User: How can an antibody grip a site where exposed strand backbone and greasy side chains lie right beside acidic ones? The target is a PqqD family protein from Bacteroidota.

Target sequence: MKLNPKYKLQDVAGEKMVVVHNAEGMDLSKVIVLNSTAEVLWKALEDKEFTPETVAGLLVEKYELKKEKALCDAKSWIKSLYKAGLIEM

Starting Fv, with heavy chain (HC) and light chain (LC): VH: EVQLVESGGGLVQPGGSLRLSCAASGFTVSSGAMTWVRQAPGKGLEWVSVIYKSGNIKYADSVKGRFTISRHNSKNTLFLQMNSLRAEDTAVYYCARYDVRYGQAVWGQGTTVTVSS VL: DIQMTQSPSSLSASVGDRVTITCRASQSISSAVNWYQQKPGKAPKLLIFATELLDTGAPSRFSGSGSGTDFTLTISSLQPEDFATYYCQQLGSSYGFTFGQGTKLEIK

Backbone model:
């Protein structure tokens, strides 16, 4: 799977966000604000194919999580991005 | 129902001081970036100062050392203290808020500052 | 500081024309860019935020695009009420909220 390449991080007054645009123009529910962890993951995975294990590896490396918890968090994060339309399978 | 109301503009002599206020309603002044923007008569928009959500502050070079931005959470108000005023500071001063989640830039109606002998 | 340079500084166009206004950053930026319309004696009105998103109060004939150094505002079919001055603004975390110098649009 990969992050949808048409969406880019934007800096809005010091906060990082991704805009998901639909055919009806602006939809405020489509603005995704990234916390610091999500920003790190997005930058590391941009333009790359990845698996839940790829994301878990980044979490272990950056935050010293147990492998089982990191995989759980990775799957949850991927599910959230998939529902928001930010992932291509 | 987000609103911003500027006040404190007026006529002041060169070298004088003035404090502008921006009363906010419908949101907390610390919840997003707050800024001052000015427009001299017949001129374009000029950014003056910003206080980010984090509390970090930036100033335009033209006002550094003379102007101080601050926010006062208990009053829900943004301030601009203007010292050592010059004729070129003559402008309408707007406060504005930027909310990343809604993408809104909400502006007040402005307050006029005239620096003249 | 980031400078934002608008082009053209002024233009005249006819009702129904497609109009494009550009804004160039002095270096590549990841900042969002907003576009504003201002009529004489009024506060600026937001048209486009986050580079490409239409404000709910703005007509659908307005659109925005761009990244890096080059950003555009497009009016697909110019209307008489579009006579105004237009400003771009970058909204970065490092260099304040700098504006372009403005583009005055006259309708003929």
């Amino acid at each position: 799977m990969k992050l949808n390449p048409k969406y880019k991080l934007q800096d809005v007054a010091g906060e990082k966000m991704v805009v998901v645009h639909n055919a009806e123009g602006m939809d405020l529910s489509k603005v995704i604000v990234l916390n610091s962890t999500a920003e790190v993951l997005w930058k590391a995975l941009e333009d790359k194919e990845f698996t839940p294990e790829t994301v878990a590896g980044l979490l272990v490396e950056k935050y010293e999580l147990k492998k089982e918890k990191a995989l759980c968090d990775a799957k949850s994060w991927i599910k959230s991005l998939y529902k928001a339309g930010l992932i291509e399978m | 129902e987000v609103q911003l109301v500027e006040s404190g503009g007026g006529l002041v002599q060169p070298g004088g001081s003035l404090r502008l206020s921006c009363a906010a309603s419908g949101f907390t002044v610390s919840s997003g970036a707050m800024t001052w923007v000015r427009q001299a008569p017949g001129k374009g928009l000029e950014w003056v100062s910003v206080i980010y959500k984090s509390g970090n502050i930036k100033y335009a070079d033209s006002v550094k050392g003379r102007f101080t931005i601050s926010r006062h959470n208990s009053k829900n108000t943004l301030f601009l203290q203007m010292n050592s005023l010059r004729a070129e500071d003559t402008a309408v001063y707007y406060c504005a808020r930027y909310d990343v989640r809604y993408g809104q830039a909400v502006w007040g109606q402005g307050t006029t500052v005239t620096v003249s002998s | 500081d980031i400078q934002m340079t608008q082009s053209p500084s002024s233009l005249s166009a006819s009702v129904g024309d497609r109009v494009t206004i550009t804004c160039r950053a002095s270096q590549s930026i990841s900042s969002a860019v907003n576009w504003y319309q201002q009529k004489p004696g009024k506060a600026p009105k937001l048209l486009i935020f986050a580079t490409e998103l239409l404000d709910t109060g703005a007509p659908s004939r307005f659109s925005g695009s761009g990244s890096g150094t080059d950003f555009t505002l497009t009016i697909s079919s110019l209307q008489p009420e579009d006579f105004a001055t237009y400003y771009c603004q970058q909204l970065g975390s490092s260099y304040g909220f700098t504006f372009g110098q403005g583009t005055k649009l006259e309708i003929k």

Model: It needs to cover the nonpolar surface while giving partners to the polar groups it takes out of water. All structures and binding effects here are computed estimates that only experiments could confirm. Numbering runs sequentially along each chain.

At the start, LC S30, A32 and L91 form backbone hydrogen bonds with target D11 and A13, while HC V100 rests against target V12, E15 and M17. Each mutant is compared with the parent, the best design so far.

User: What happens with HC Y102P in CDR-H3 plus LC L91K in CDR-L3?

Model: This mutant is predicted to bind far worse. HC Y102 has no stable target contact, while LC L91 bonds to the target A13 backbone. The mutant cannot be placed reliably, so its contacts are unknown. Proline might distort the loop, or lysine might bury a charge.

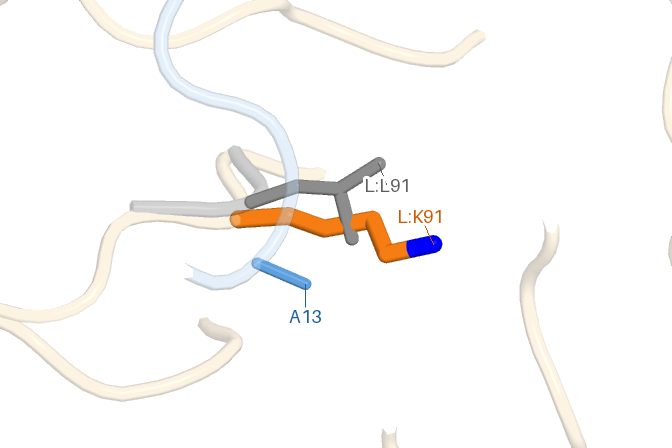
LC L91K is overlaid on the parent's pose near target A13, with the old side chain gray, the new orange and the target blue. These views use one predicted model apiece and draw its polar contacts as dashes; only those that persist from model to model count as bonds in the text.

User: And HC R101G, in CDR-H3?

Model: Predicted affinity is essentially unchanged. Arginine only grazes target V31 and V33; glycine grazes these plus E15 and M17, and LC E52 picks up target V19. The long side chain seems to contribute little.

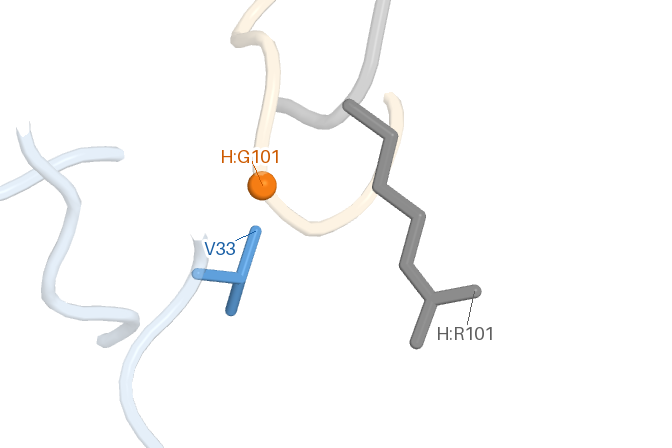
HC R101G is shown with target V33.

User: What about HC G103I, further along that loop?

Model: It is predicted to bind better and becomes the parent. Glycine makes no lasting contact, whereas isoleucine lies against target V31, plausibly shielding a nonpolar patch. HC K53 also gains a salt bridge to target E15, and LC F49 and A50 reach target V12, although LC T51 loses its hydrogen bond to target Q10.

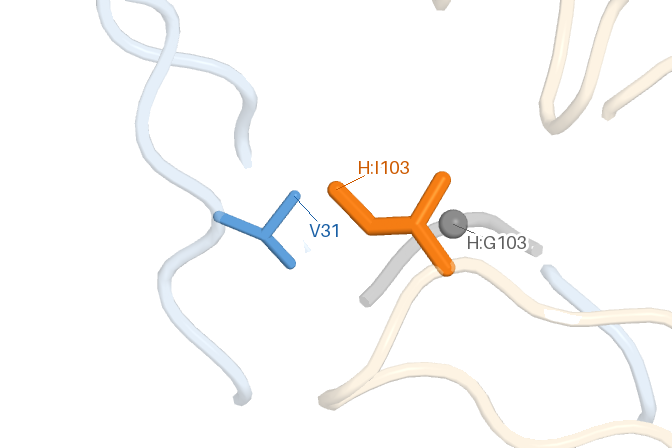
HC G103I is shown with target V31.

User: How do LC S31F in CDR-L1 and LC A50V in CDR-L2 fare together?

Model: The pair is expected to hurt binding. Phenylalanine leans on target D11, which serine only brushes, and valine adds target M17 to alanine's contact with V12. These extra contacts don't explain the decline, and neither replacement can be singled out.

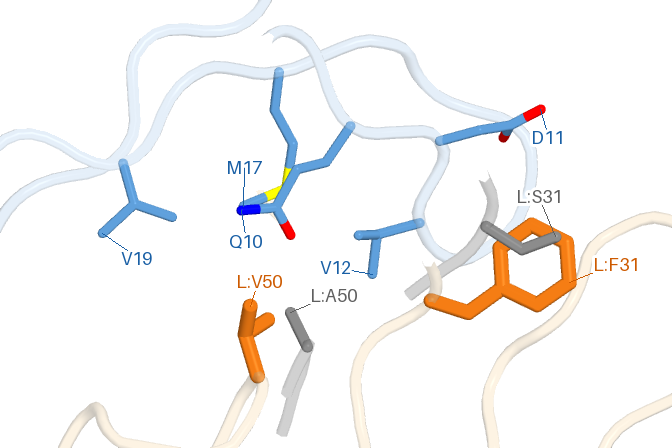
LC S31F and A50V appear with target Q10, D11, V12, M17 and V19.

User: What does LC S93T do in CDR-L3?

Model: The calculation shows no real preference. Threonine retains serine's backbone and side-chain hydrogen bonding to target D11 and also touches target G14. The shared hydroxyl probably makes them interchangeable.

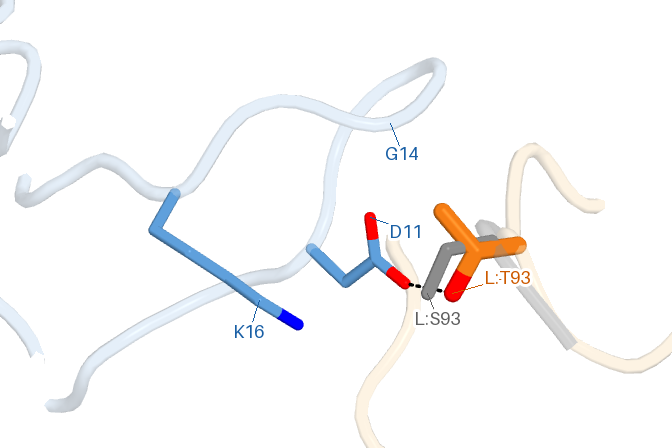
LC S93T is shown with target D11, G14 and K16.

User: Suppose HC Y98L in CDR-H3 is combined with LC L91Y?

Model: Predicted affinity decreases sharply. In the parent, HC Y98 skims target A13, and LC L91 nestles against target V12 and A13 while bonding to the latter's backbone. No dependable arrangement emerges for the mutant. Tyrosine may crowd leucine's space, but the HC replacement could also be responsible.

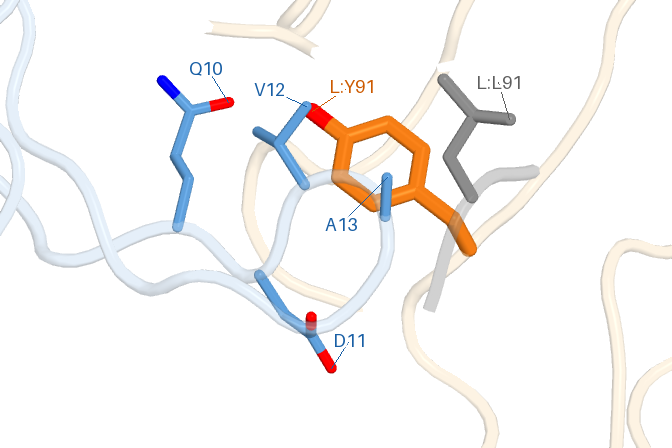
LC L91Y is overlaid on the parent's pose beside target Q10, D11, V12 and A13.

User: How about LC E52V, in CDR-L2?

Model: It is predicted to bind about as well as the parent. A hydrogen bond to target H21 gives way to nonpolar contact with that histidine, and LC T51 regains its bond to target Q10. The exchanges may simply balance.

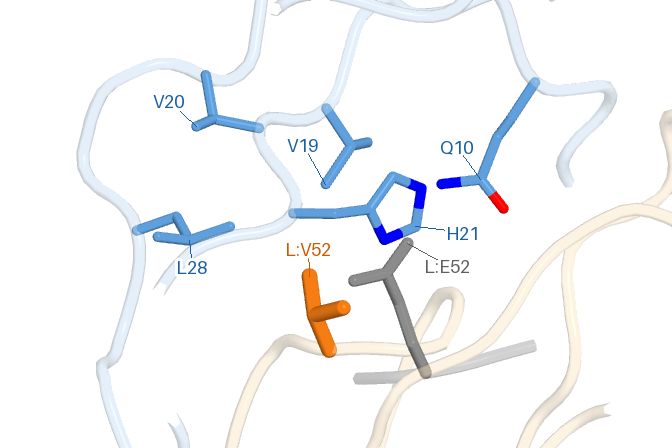
LC E52V appears with target Q10, V19, V20, H21 and L28.

User: And HC Y52E in CDR-H2 with LC L91P?

Model: The calculation disfavors them. HC Y52 covers target A13 and G14, but glutamate reaches only A13. Proline keeps the backbone bond to target A13 and contact with V12, yet no longer presses against A13. LC A50 loses target V12, while LC E52 settles against target H21. Thinner coverage of the target's turn is a plausible cause, from either replacement.

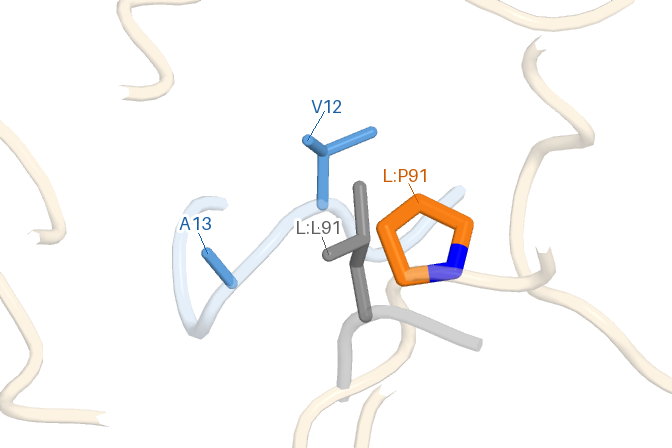
LC L91P is shown with target V12 and A13.

User: What comes of LC S30Y, in CDR-L1?

Model: Little change in affinity is expected. The backbone bond to target D11 persists, and the ring reaches target K43. LC A32 and T51 also gain contacts with target Q10, but these additions bring no evident advantage.

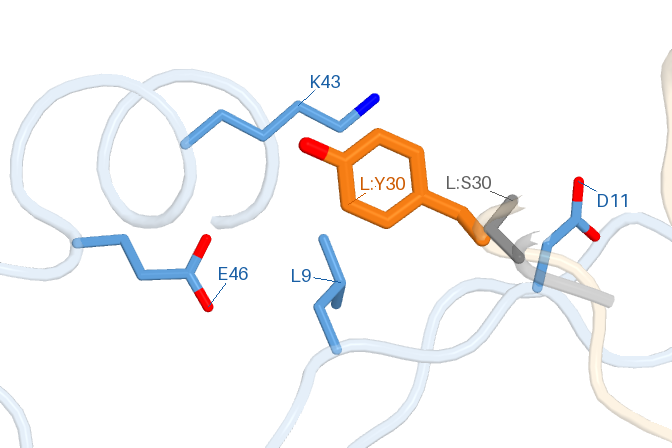
LC S30Y appears with target L9, D11, K43 and E46.

User: What about LC G92F, in CDR-L3?

Model: It is expected to enhance affinity and is carried forward. Glycine hardly meets target D11 and G14, whereas phenylalanine lies against D11. LC S93 now pairs backbone to backbone with both, replacing its earlier backbone bond to D11. LC A32 loses its bond to D11, and LC A50 leaves target V12. Replacing flexible glycine may settle the loop against the target's backbone.

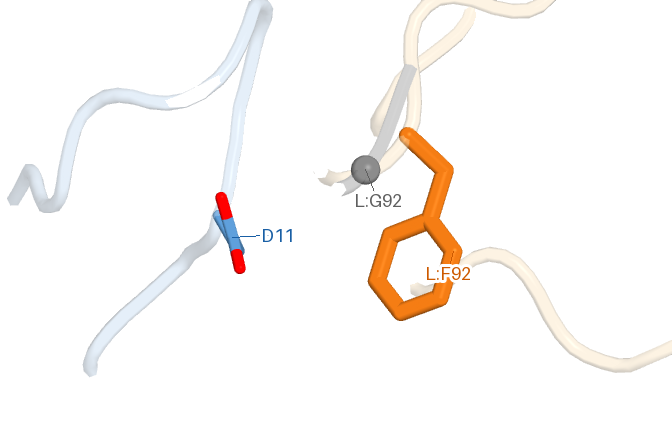
LC G92F is shown with target D11.

User: And LC F92R at that same position?

Model: Arginine is predicted to bind worse. Despite its opposite charge, it scarcely touches target D11, and LC S93 loses its backbone pairing with target D11 and G14. The ring's flat surface appears to support this loop better than a flexible cation.

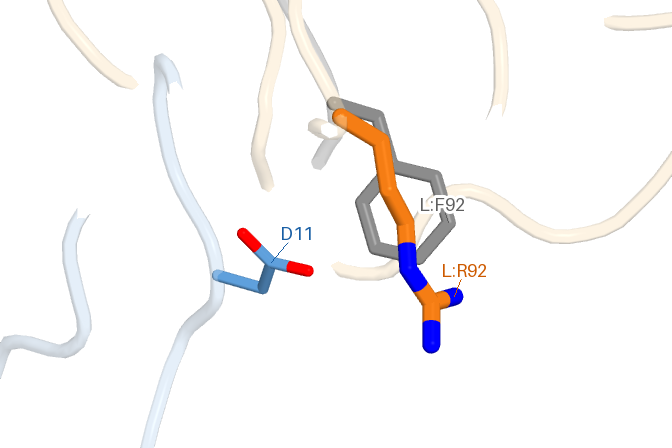
LC F92R is shown with target D11.

User: How does HC K53R do in CDR-H2?

Model: Predicted affinity holds steady. Both residues form a salt bridge with target E15, so either positive side chain seems adequate.

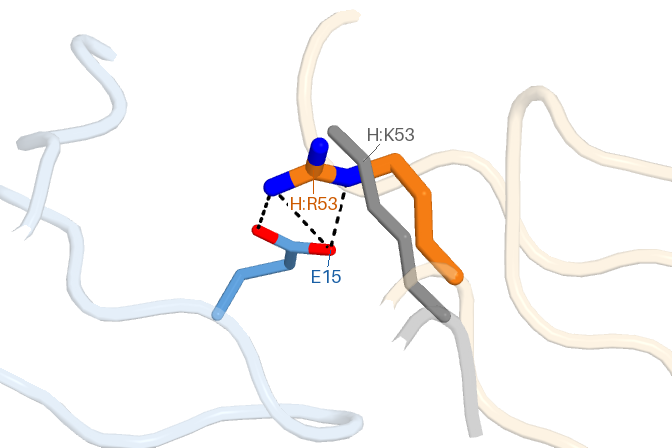
HC K53R is shown with target E15.

User: What happens with LC S30Q and LC A50N together?

Model: They are favored by the calculation, making this mutant the parent. Serine by now only brushes target Q10, and alanine target M17. Glutamine hydrogen-bonds to the target D11 backbone, while asparagine bonds to target Q10 and rests on M17. Amides can both donate and accept hydrogen bonds, which plausibly suits this polar edge, though the credit cannot be divided.

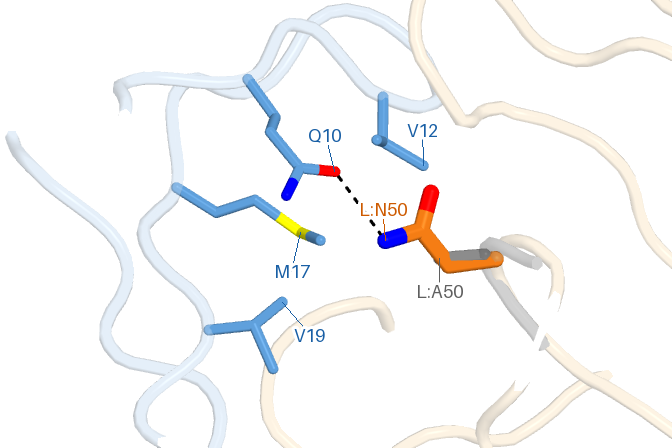
LC A50N appears with target Q10, V12, M17 and V19.

User: What about LC L91F on its own?

Model: It is expected to reduce affinity greatly. Phenylalanine keeps leucine's contact with target V12 and backbone bond to A13, and LC S93 gains a backbone bond to A13. However, HC V100 loses target V12 and E15, and LC F49 loses V12. The larger ring probably pushes its neighbors off the target.

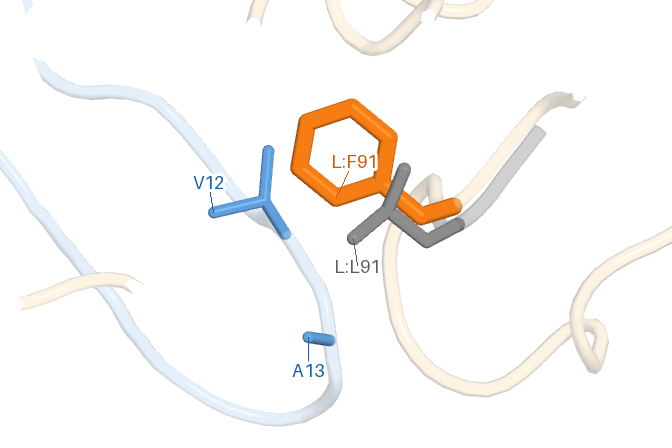
LC L91F is shown with target V12 and A13.

User: And LC E52N?

Model: The predicted effect is neutral. Glutamate only grazes target H21 in this parent, and asparagine has no persistent contact. Together with the valine result, this suggests a tolerant, peripheral position.

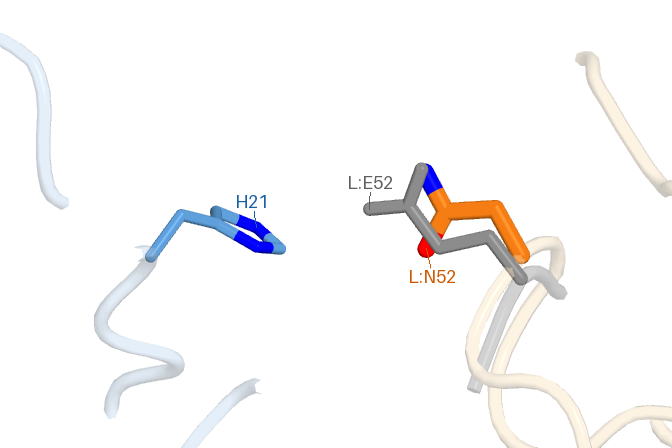
LC E52N is shown with target H21.

User: How does HC R101Y fare with LC N50Y?

Model: This mutant is predicted to bind much worse. HC Y101 settles on target V33, which arginine merely skims. LC Y50 retains asparagine's bond to target Q10 and contact with M17, and spreads over Q10, V12 and V19. Meanwhile, HC V100, LC F49 and LC L91 all lose target V12. The LC tyrosine may displace them, although its effect isn't isolated.

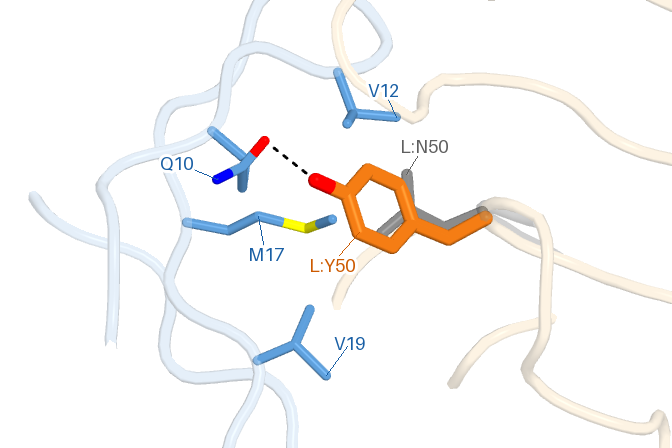
LC N50Y appears with target Q10, V12, M17 and V19.

User: Which design is best overall?

Model: The one carrying HC G103I with LC S30Q, A50N and G92F. It is predicted to bind far better than the start, with moderate confidence in the modelled interface.

Its sequence: VH: EVQLVESGGGLVQPGGSLRLSCAASGFTVSSGAMTWVRQAPGKGLEWVSVIYKSGNIKYADSVKGRFTISRHNSKNTLFLQMNSLRAEDTAVYYCARYDVRYIQAVWGQGTTVTVSS VL: DIQMTQSPSSLSASVGDRVTITCRASQSIQSAVNWYQQKPGKAPKLLIFNTELLDTGAPSRFSGSGSGTDFTLTISSLQPEDFATYYCQQLFSSYGFTFGQGTKLEIK

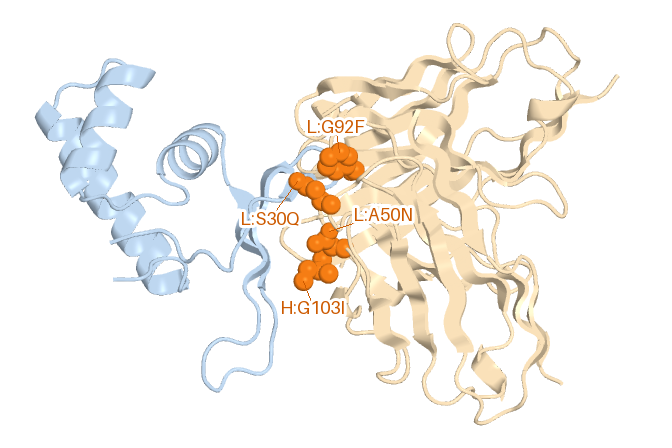
The whole final complex has the target in pale blue, the binder in pale orange and side chains differing from the start as orange spheres.

User: So what does this target want from a binder?

Model: The predictions favor a snug nonpolar cluster of HC V100, LC F49 and LC L91 around target V12, with HC Y52 and LC F97 covering target A13 and HC I103 on target V31. They favor phenylalanine at LC 92 against target D11, backbone pairing through LC 91 and 93, and a small hydroxyl side chain at LC 93. Amides at LC 30 and 50 are favored as a pair, and either lysine or arginine at HC 53 suits target E15.

The calculation disfavors arginine at LC 92 and phenylalanine at LC 91, and every other mutant replacing LC L91 also fares worse. Valine and tyrosine at LC 50 are suspect, though seen only in combinations. Above all, the predictions argue against added bulk that gains contacts of its own while breaking up the cluster around target V12.